Scientist: The target is a DUF1236 domain-containing protein from Acinetobacter, possibly just one domain of it, and the binder is a nanobody.

Target sequence: MKTHWLLAASLALTAPALTLAAEETNSITTPDRVALTLGDSVQEMQTRMRASPIKVNSYELPATEKPNTLAVDYTYEIENMQYIITIVNNYVYKIKKENLDK

Starting nanobody: QVQLVESGGGSVQAGGSLRLSCAASGKTLRGMLVGWFRQAPGKEREGVAALAIILESTYYADSVKGRFTVSLDNAKNTVYLQMNSLKPEDTALYYCAAVEGYEDDSLNPENYEYWGQGTQVTVSA

Folding the sequences together gives this model.
């Protein structure tokens, strides 16, 4: 490449945001071939994901959303995808996904 | 896709009660924010009540607080609006709406994706 500053500018504009952005979604296809969607129970999640989470992290929801309410993030890695599934009141409240290689 | 069908509208004298129903098919309402909206002739559509089901949180417009109650029958996948102490100014076309997940501004109709056709409520003096 003749002009290295052009590559640096292109990489600075695209690489970190595009490769690391987690996407919020309302449903995912699980290894069990049954969708996991918002409103499913935590037991349905554990059954359908067919794997142990690599991380479990608890926190309180923002008080503006609901005070005194515990949220638990279950992080799974399956093939090249990472899923962060947020459980509130024993149900799937939020799903985020990210392609780890893409 | 979620299909929403309202029912239970009608005519009633002031001080009376009605219960509106919003039956959903296609997806469970449990993962949704469900709202009731109304539009009177010559007015903009306004939010009335909402239910964030997983959070077990309810929201009400000031004009209906203490008179209206939103609730869920999960087995029937149906949300209700119980309307008590009805006033002539409650006369409007009432809509049920839903969106997946949670929205901070729950009484804003622009935040909702799925809409029913509406049911008329008429309150005579």
């Amino acid at each position: 490449m003749k002009t290295h500053w052009l590559l640096a500018a292109s990489l600075a504009l695209t690489a970190p945001a595009l490769t690391l952005a987690a996407e919020e979604t309302n449903s995912i296809t699980t290894p069990d071939r049954v969708a996991l969607t918002l409103g499913d129970s935590v037991q349905e999640m554990q059954t359908r994901m067919r794997a142990s989470p690599i991380k479990v992290n608890s926190y309180e929801l923002p008080a503006t959303e609901k005070p005194n309410t515990l949220a638990v993030d279950y992080t799974y890695e399956i093939e090249n995808m990472q899923y962060i599934i947020t459980i509130v009141n024993n149900y799937v409240y939020k799903i985020k996904k990210e392609n780890l290689d893409k | 896709q979620v299909q929403l069908v309202e029912s239970g509208g009608g005519s009633v004298q002031a001080g009376g009660s009605l219960r509106l129903s919003c039956a959903a098919s296609g997806k469970t309402l449990r993962g949704m924010l469900v709202g009731w909206f109304r539009q009177a002739p010559g007015k903009e559509r306004e939010g009335v009540a909402a239910l964030a089901i997983i959070l077990e949180s309810t929201y009400y417009a000031d004009s209906v607080k203490g008179r209206f109650t939103v609730s869920l029958d999960n087995a029937k996948n149906t949300v209700y609006l119980q309307m008590n102490s009805l006033k002539p100014e409650d006369t409007a076309l009432y809509y049920c709406a839903a969106v997946e997940g949670y929205e901070d501004d729950s009484l804003n109709p622009e935040n909702y994706e799925y809409w029913g056709q509406g049911t008329q409520v008429t309150v005579s003096a």

Where is the site, numbering sequentially along each chain rather than by an antibody scheme?

Colleague: It spans target strand residues Val88, Tyr91, Val92 and Tyr93, and loop residues Asn26, Leu38, Gly39, Leu61, Thr64, Glu65, Lys66 and Asn89. All structures and binding outcomes here are computed, and none has been measured.

Scientist: Each candidate modifies the baseline, the best design so far. Take R30G, in CDR1. The binder's Arg30 lies against target Gly39 and Tyr91 and hydrogen-bonds to the Gly39 backbone. What happens?

Colleague: Predicted affinity is lower, so the baseline stands. No reliable pose emerges, but glycine has no side chain to supply that bond or packing, which probably explains the loss.

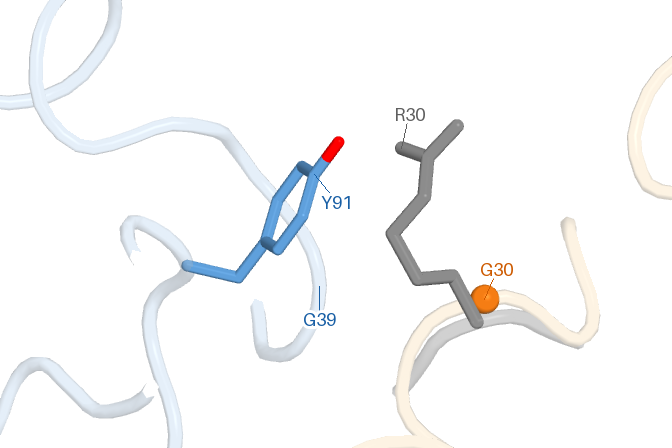
R30G overlaid on the earlier design's pose near target Gly39 and Tyr91, with the old side chain gray, the new one orange and target residues blue. These views use one predicted model apiece and draw its polar contacts as dashes; the text goes by what most predictions agree on, which may be fewer bonds.

Scientist: What about T28S in CDR1 together with E113K in CDR3? Neither original residue has a lasting contact with the target.

Colleague: This is a better predicted binder, and both substitutions enter the baseline. The new residues also stay off the target. Elsewhere, binder Arg30 switches its hydrogen bond from Gly39 to Tyr91, and binder Glu100 loses its bond to target Asn26. These shifts don't clearly explain the gain, and neither substitution can be credited alone.

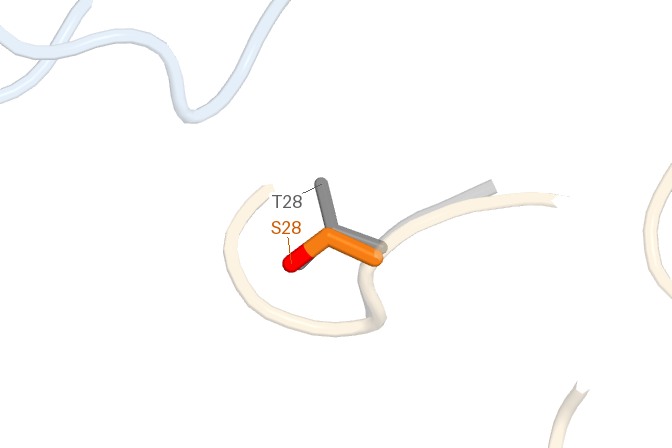
T28S, with no target residue near enough to draw.

Scientist: In CDR2, the binder's Ser57 hydrogen-bonds to target Lys66. How does S57E fare?

Colleague: It is computed to be unfavorable and is dropped. Glu57 packs against Lys66 and forms a salt bridge with it, but neighboring binder Glu56 loses its backbone hydrogen bond to that lysine. The longer side chain may disturb the loop's fit by more than the charge pair repays.

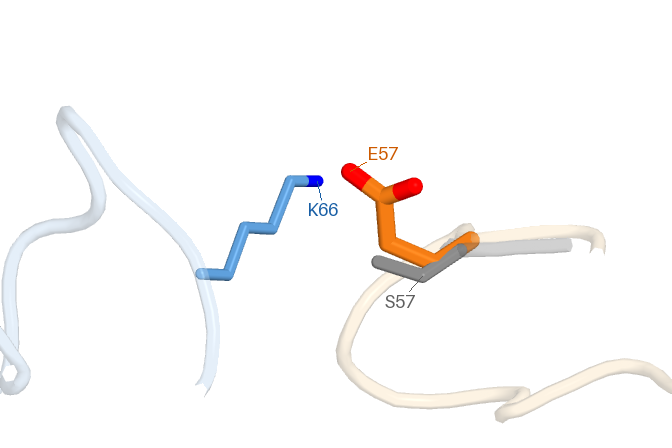
S57E beside target Lys66.

Scientist: The binder's Glu100, in CDR3, rests against target Asn26. What does E100Q do?

Colleague: Predicted affinity is essentially unchanged, so the baseline keeps glutamate. Gln100 also rests on Asn26, while binder Arg30 loses its bond to Tyr91. Since a neutral amide does about as well, the negative charge here seems dispensable.

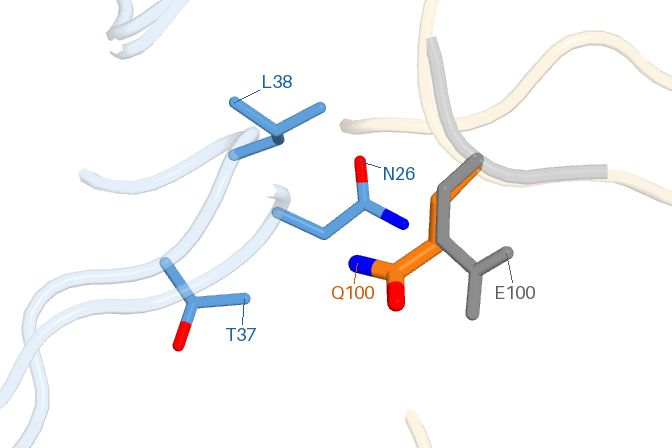
E100Q with target Asn26, Thr37 and Leu38.

Scientist: And R30L? In this baseline, Arg30 contacts target Gly39 and Tyr91, with its hydrogen bond going to the tyrosine.

Colleague: Leucine makes a far poorer predicted binder, and arginine stays. The complex can't be modelled with confidence. Taken with the glycine result, this suggests that the position needs arginine's reach and polar tip, which hydrophobic bulk doesn't replace.

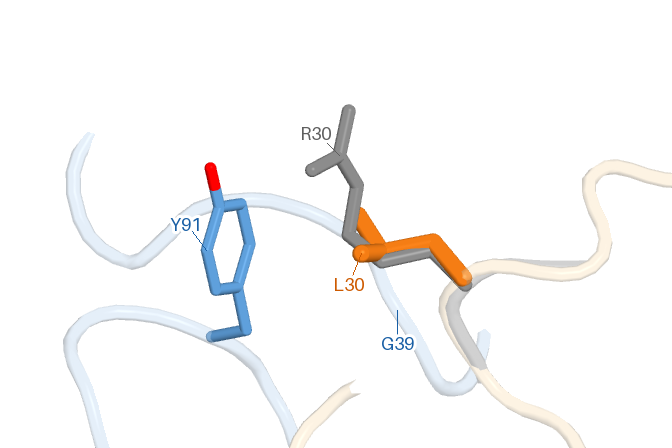
R30L overlaid on the earlier design's pose near target Gly39 and Tyr91.

Scientist: Next door, the binder's Gly31 only grazes target Leu38 and Gly39. What comes of G31A?

Colleague: It is predicted to diminish binding sharply and isn't kept. There is no dependable pose to inspect. Even a methyl group may crowd the target loop, or CDR1 may need a backbone shape that glycine adopts more easily.

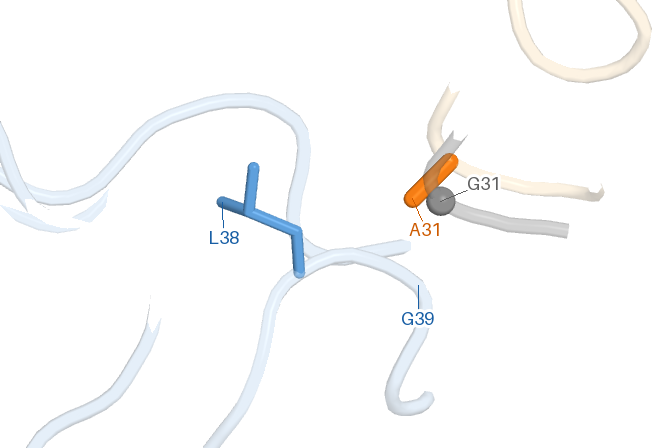
G31A beside target Leu38 and Gly39.

Scientist: In CDR3, the binder's Gly101 brushes target Leu38. How about G101F?

Colleague: Predicted affinity is much lower, so glycine remains. The placement of the nanobody becomes uncertain. Perhaps the loop runs too close to the target to accommodate a ring.

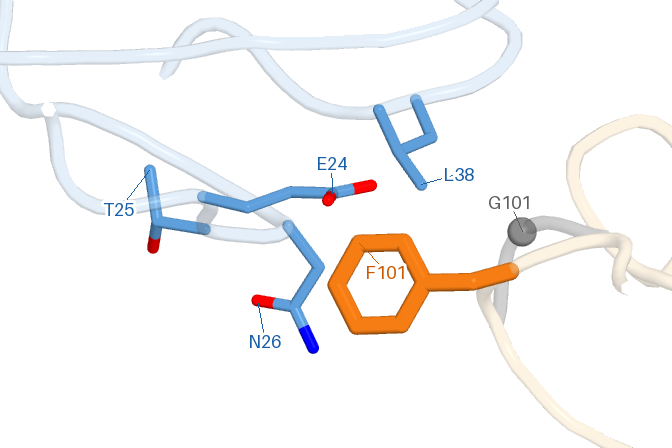
G101F with target Glu24, Thr25, Asn26 and Leu38.

Scientist: Consider I54W with S57Y, both in CDR2. Binder Ile54 sits against target Val88, Tyr91 and Tyr93, and its backbone hydrogen-bonds to Asn89. Binder Ser57 has its bond to Lys66.

Colleague: The pair is computed to be strongly unfavorable and is discarded. It yields no trustworthy pose. Large aromatics could overfill a surface that isoleucine and serine already fit, though either substitution might be responsible.

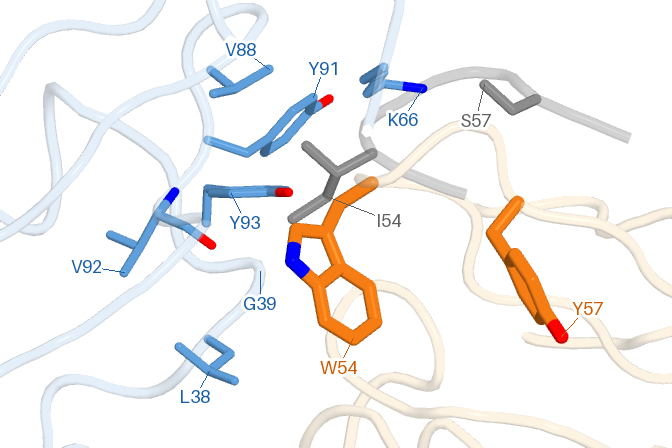
I54W and S57Y with target Leu38, Gly39, Lys66, Val88, Tyr91, Val92 and Tyr93.

Scientist: What about E100P, replacing the binder glutamate that leans on target Asn26?

Colleague: That is predicted to boost binding, and it joins the baseline. Pro100 keeps the contact with Asn26. Glutamine also removed the charge without any gain, so the likelier reason is proline's ring, which restricts the backbone and may hold CDR3 in a suitable shape.

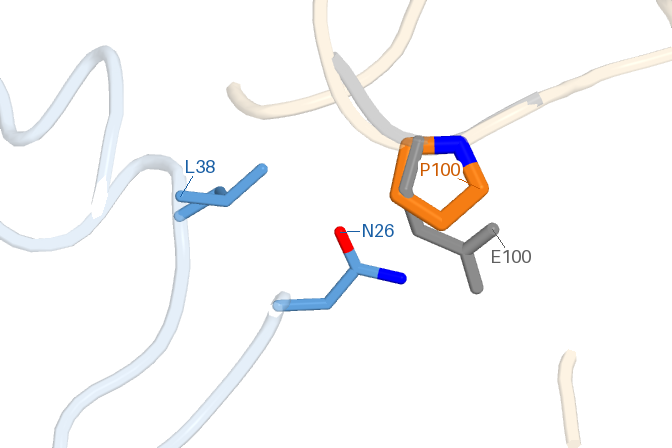
E100P near target Asn26 and Leu38.

Scientist: Further along CDR3, the binder's Glu103 makes no consistent target contact. What is the result of E103H?

Colleague: Predicted affinity is higher, so this is carried forward too. His103 makes no consistent contact either, leaving the gain unexplained by the interface. Removing a negative charge could ease repulsion from acidic target residues, but that is conjecture.

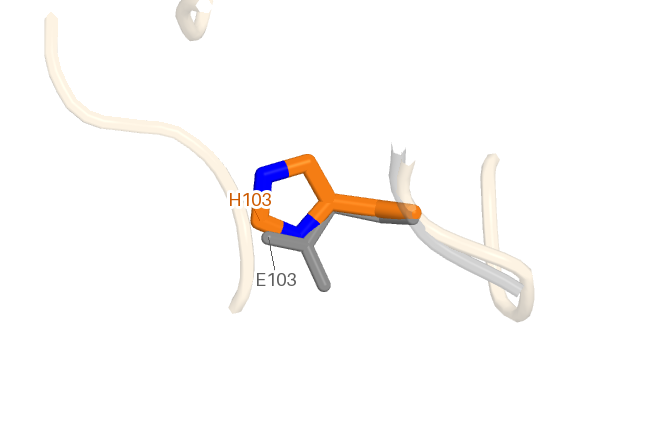
E103H, with no target residue within drawing range.

Scientist: How does G101I do in place of the binder's glycine, with its light touch on target Leu38?

Colleague: It gives a much poorer predicted binder, and the baseline holds. Ile101 finds no stable contact, and adjacent binder Tyr102 comes away from target Tyr93. A branched side chain probably displaces the loop, in keeping with the phenylalanine result.

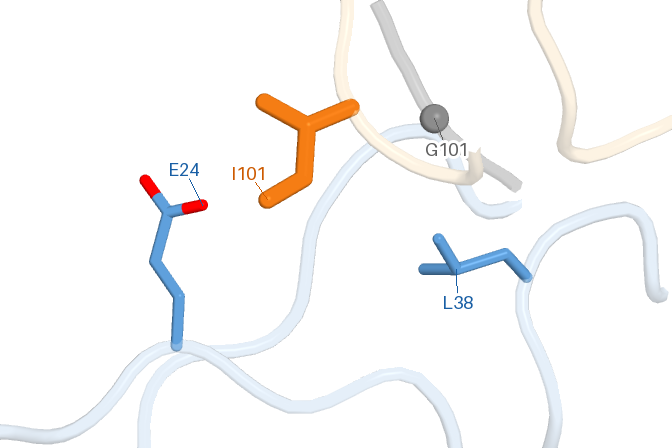
G101I near target Glu24 and Leu38.

Scientist: Take E56R in CDR2 with Y102F in CDR3. Binder Glu56 bonds through its backbone to target Lys66, and binder Tyr102 lies against Glu65 and Tyr93.

Colleague: Together they are predicted to diminish binding, so neither is adopted. Arg56 keeps the backbone bond and adds packing against target Asn89, while Phe102 retains tyrosine's partners. The contacts therefore don't account for the decline. A positive charge near Lys66 or the missing hydroxyl could matter, but the two can't be separated.

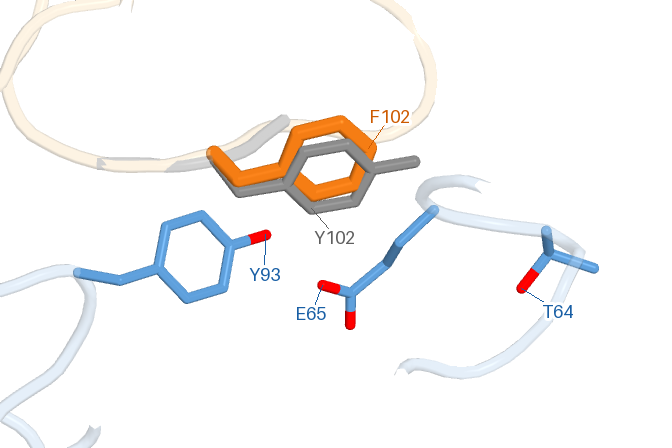
Y102F with target Thr64, Glu65 and Tyr93.

Scientist: And G101M, putting a flexible, unbranched chain where the binder's glycine skims target Leu38?

Colleague: It is computed to be highly unfavorable and is set aside. Met101 reaches target Glu24, but that doesn't compensate. Aromatic, branched and flexible replacements all fare badly, suggesting that this spot depends on glycine's small size or backbone freedom.

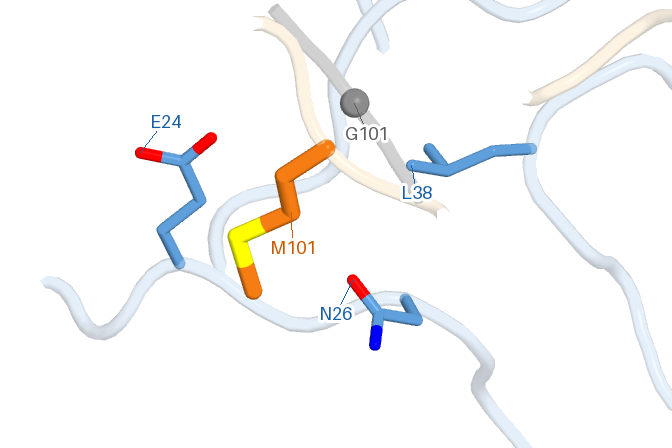
G101M with target Glu24, Asn26 and Leu38.

Scientist: What does Y102L do, given that the binder's tyrosine rests on target Glu65 and Tyr93?

Colleague: Predicted affinity is far lower, and tyrosine is retained. Leu102 still touches Glu65 but no longer meets Tyr93. Phenylalanine kept both in the paired candidate, so a broad aromatic ring is probably needed to span them.

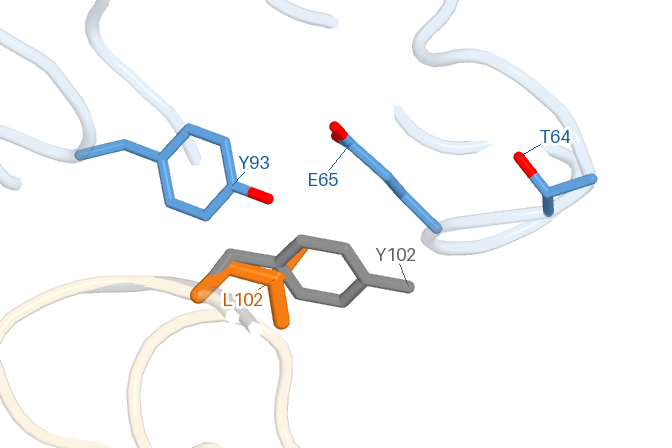
Y102L with target Thr64, Glu65 and Tyr93.

Scientist: In CDR2, the binder's Tyr59 makes only glancing contact with target Glu65. What about Y59V?

Colleague: The candidate is a poorer predicted binder and isn't taken up. Val59 has no persistent target contact, and binder Ser57 loses its hydrogen bond to Lys66. The tyrosine may help position CDR2 while contributing little directly.

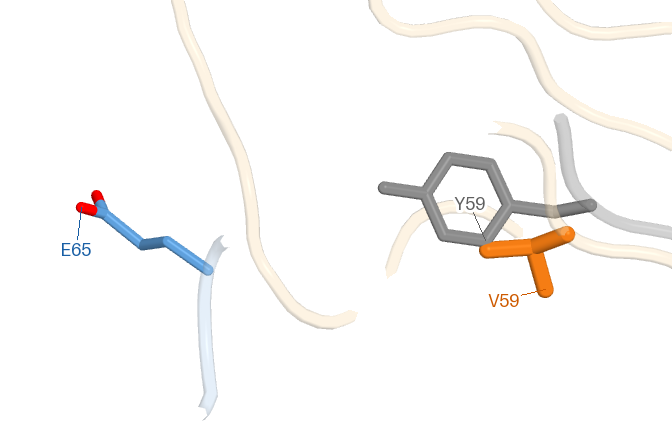
Y59V near target Glu65.

Scientist: And R30V? In the current baseline, binder Arg30 lies against target Gly39 and Tyr91, and its hydrogen bond is back on the Gly39 backbone.

Colleague: Valine is predicted to diminish binding, so arginine stays. Val30 preserves the packing on both residues but can't make the side-chain hydrogen bond. Glycine and leucine can't either, so that polar interaction plausibly matters, although size alone doesn't explain why leucine costs more.

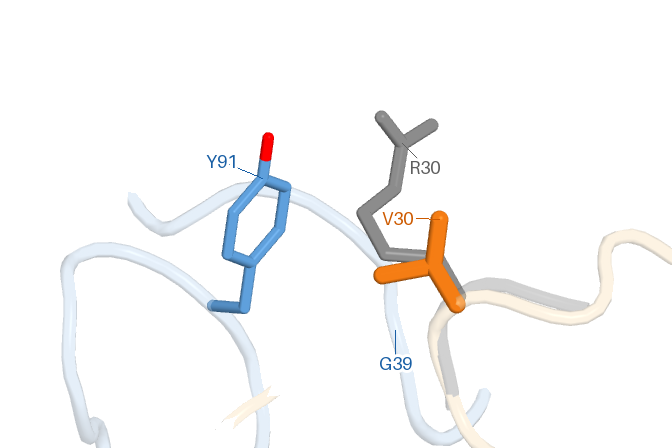
R30V beside target Gly39 and Tyr91.

Scientist: Which design comes out best overall?

Colleague: The one carrying T28S, E100P, E103H and E113K. It is a far better predicted binder than the start, with a confidently modelled interface.

Final nanobody: QVQLVESGGGSVQAGGSLRLSCAASGKSLRGMLVGWFRQAPGKEREGVAALAIILESTYYADSVKGRFTVSLDNAKNTVYLQMNSLKPEDTALYYCAAVPGYHDDSLNPENYKYWGQGTQVTVSA

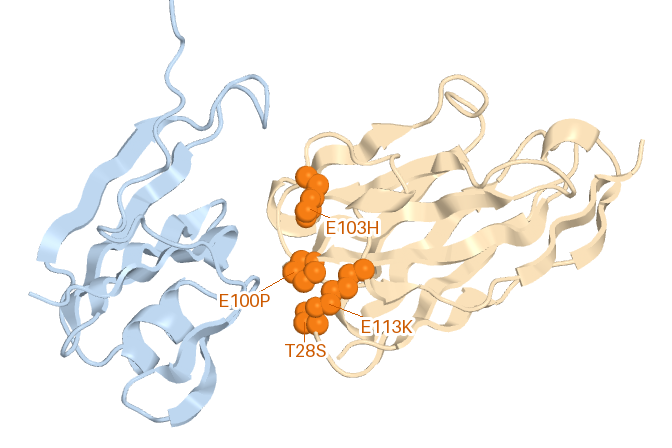
The whole final complex, with the target pale blue, the binder pale orange and side chains that differ from the start as orange spheres.

Scientist: So what does this target want from a binder?

Colleague: The predictions favor keeping the original contacts and refining around them. In CDR1, they favor Arg30, long and polar enough to lie against target Gly39 and Tyr91 and hydrogen-bond there. In CDR2, hydrophobic Ile54 covers target Val88, Tyr91 and Tyr93 and bonds through its backbone to Asn89, while Leu55 also rests on Tyr93. Target Lys66 is held by the backbones of binder Leu55 and Glu56 and by small, polar Ser57, apparently supported by Tyr59.

In CDR3, they favor rigid Pro100 against target Asn26 and aromatic Tyr102 across Glu65 and Tyr93. Away from direct contact, they prefer His103 and the Ser28 and Lys113 pair, for uncertain reasons.

They disfavor adding side chains at binder Gly31 or Gly101, giving up Arg30, swapping Tyr59 or Tyr102 for smaller aliphatic residues, and placing glutamate at 57, despite its salt bridge. Large aromatics at 54 and 57 together, and Arg56 combined with Phe102, are also predicted to weaken binding.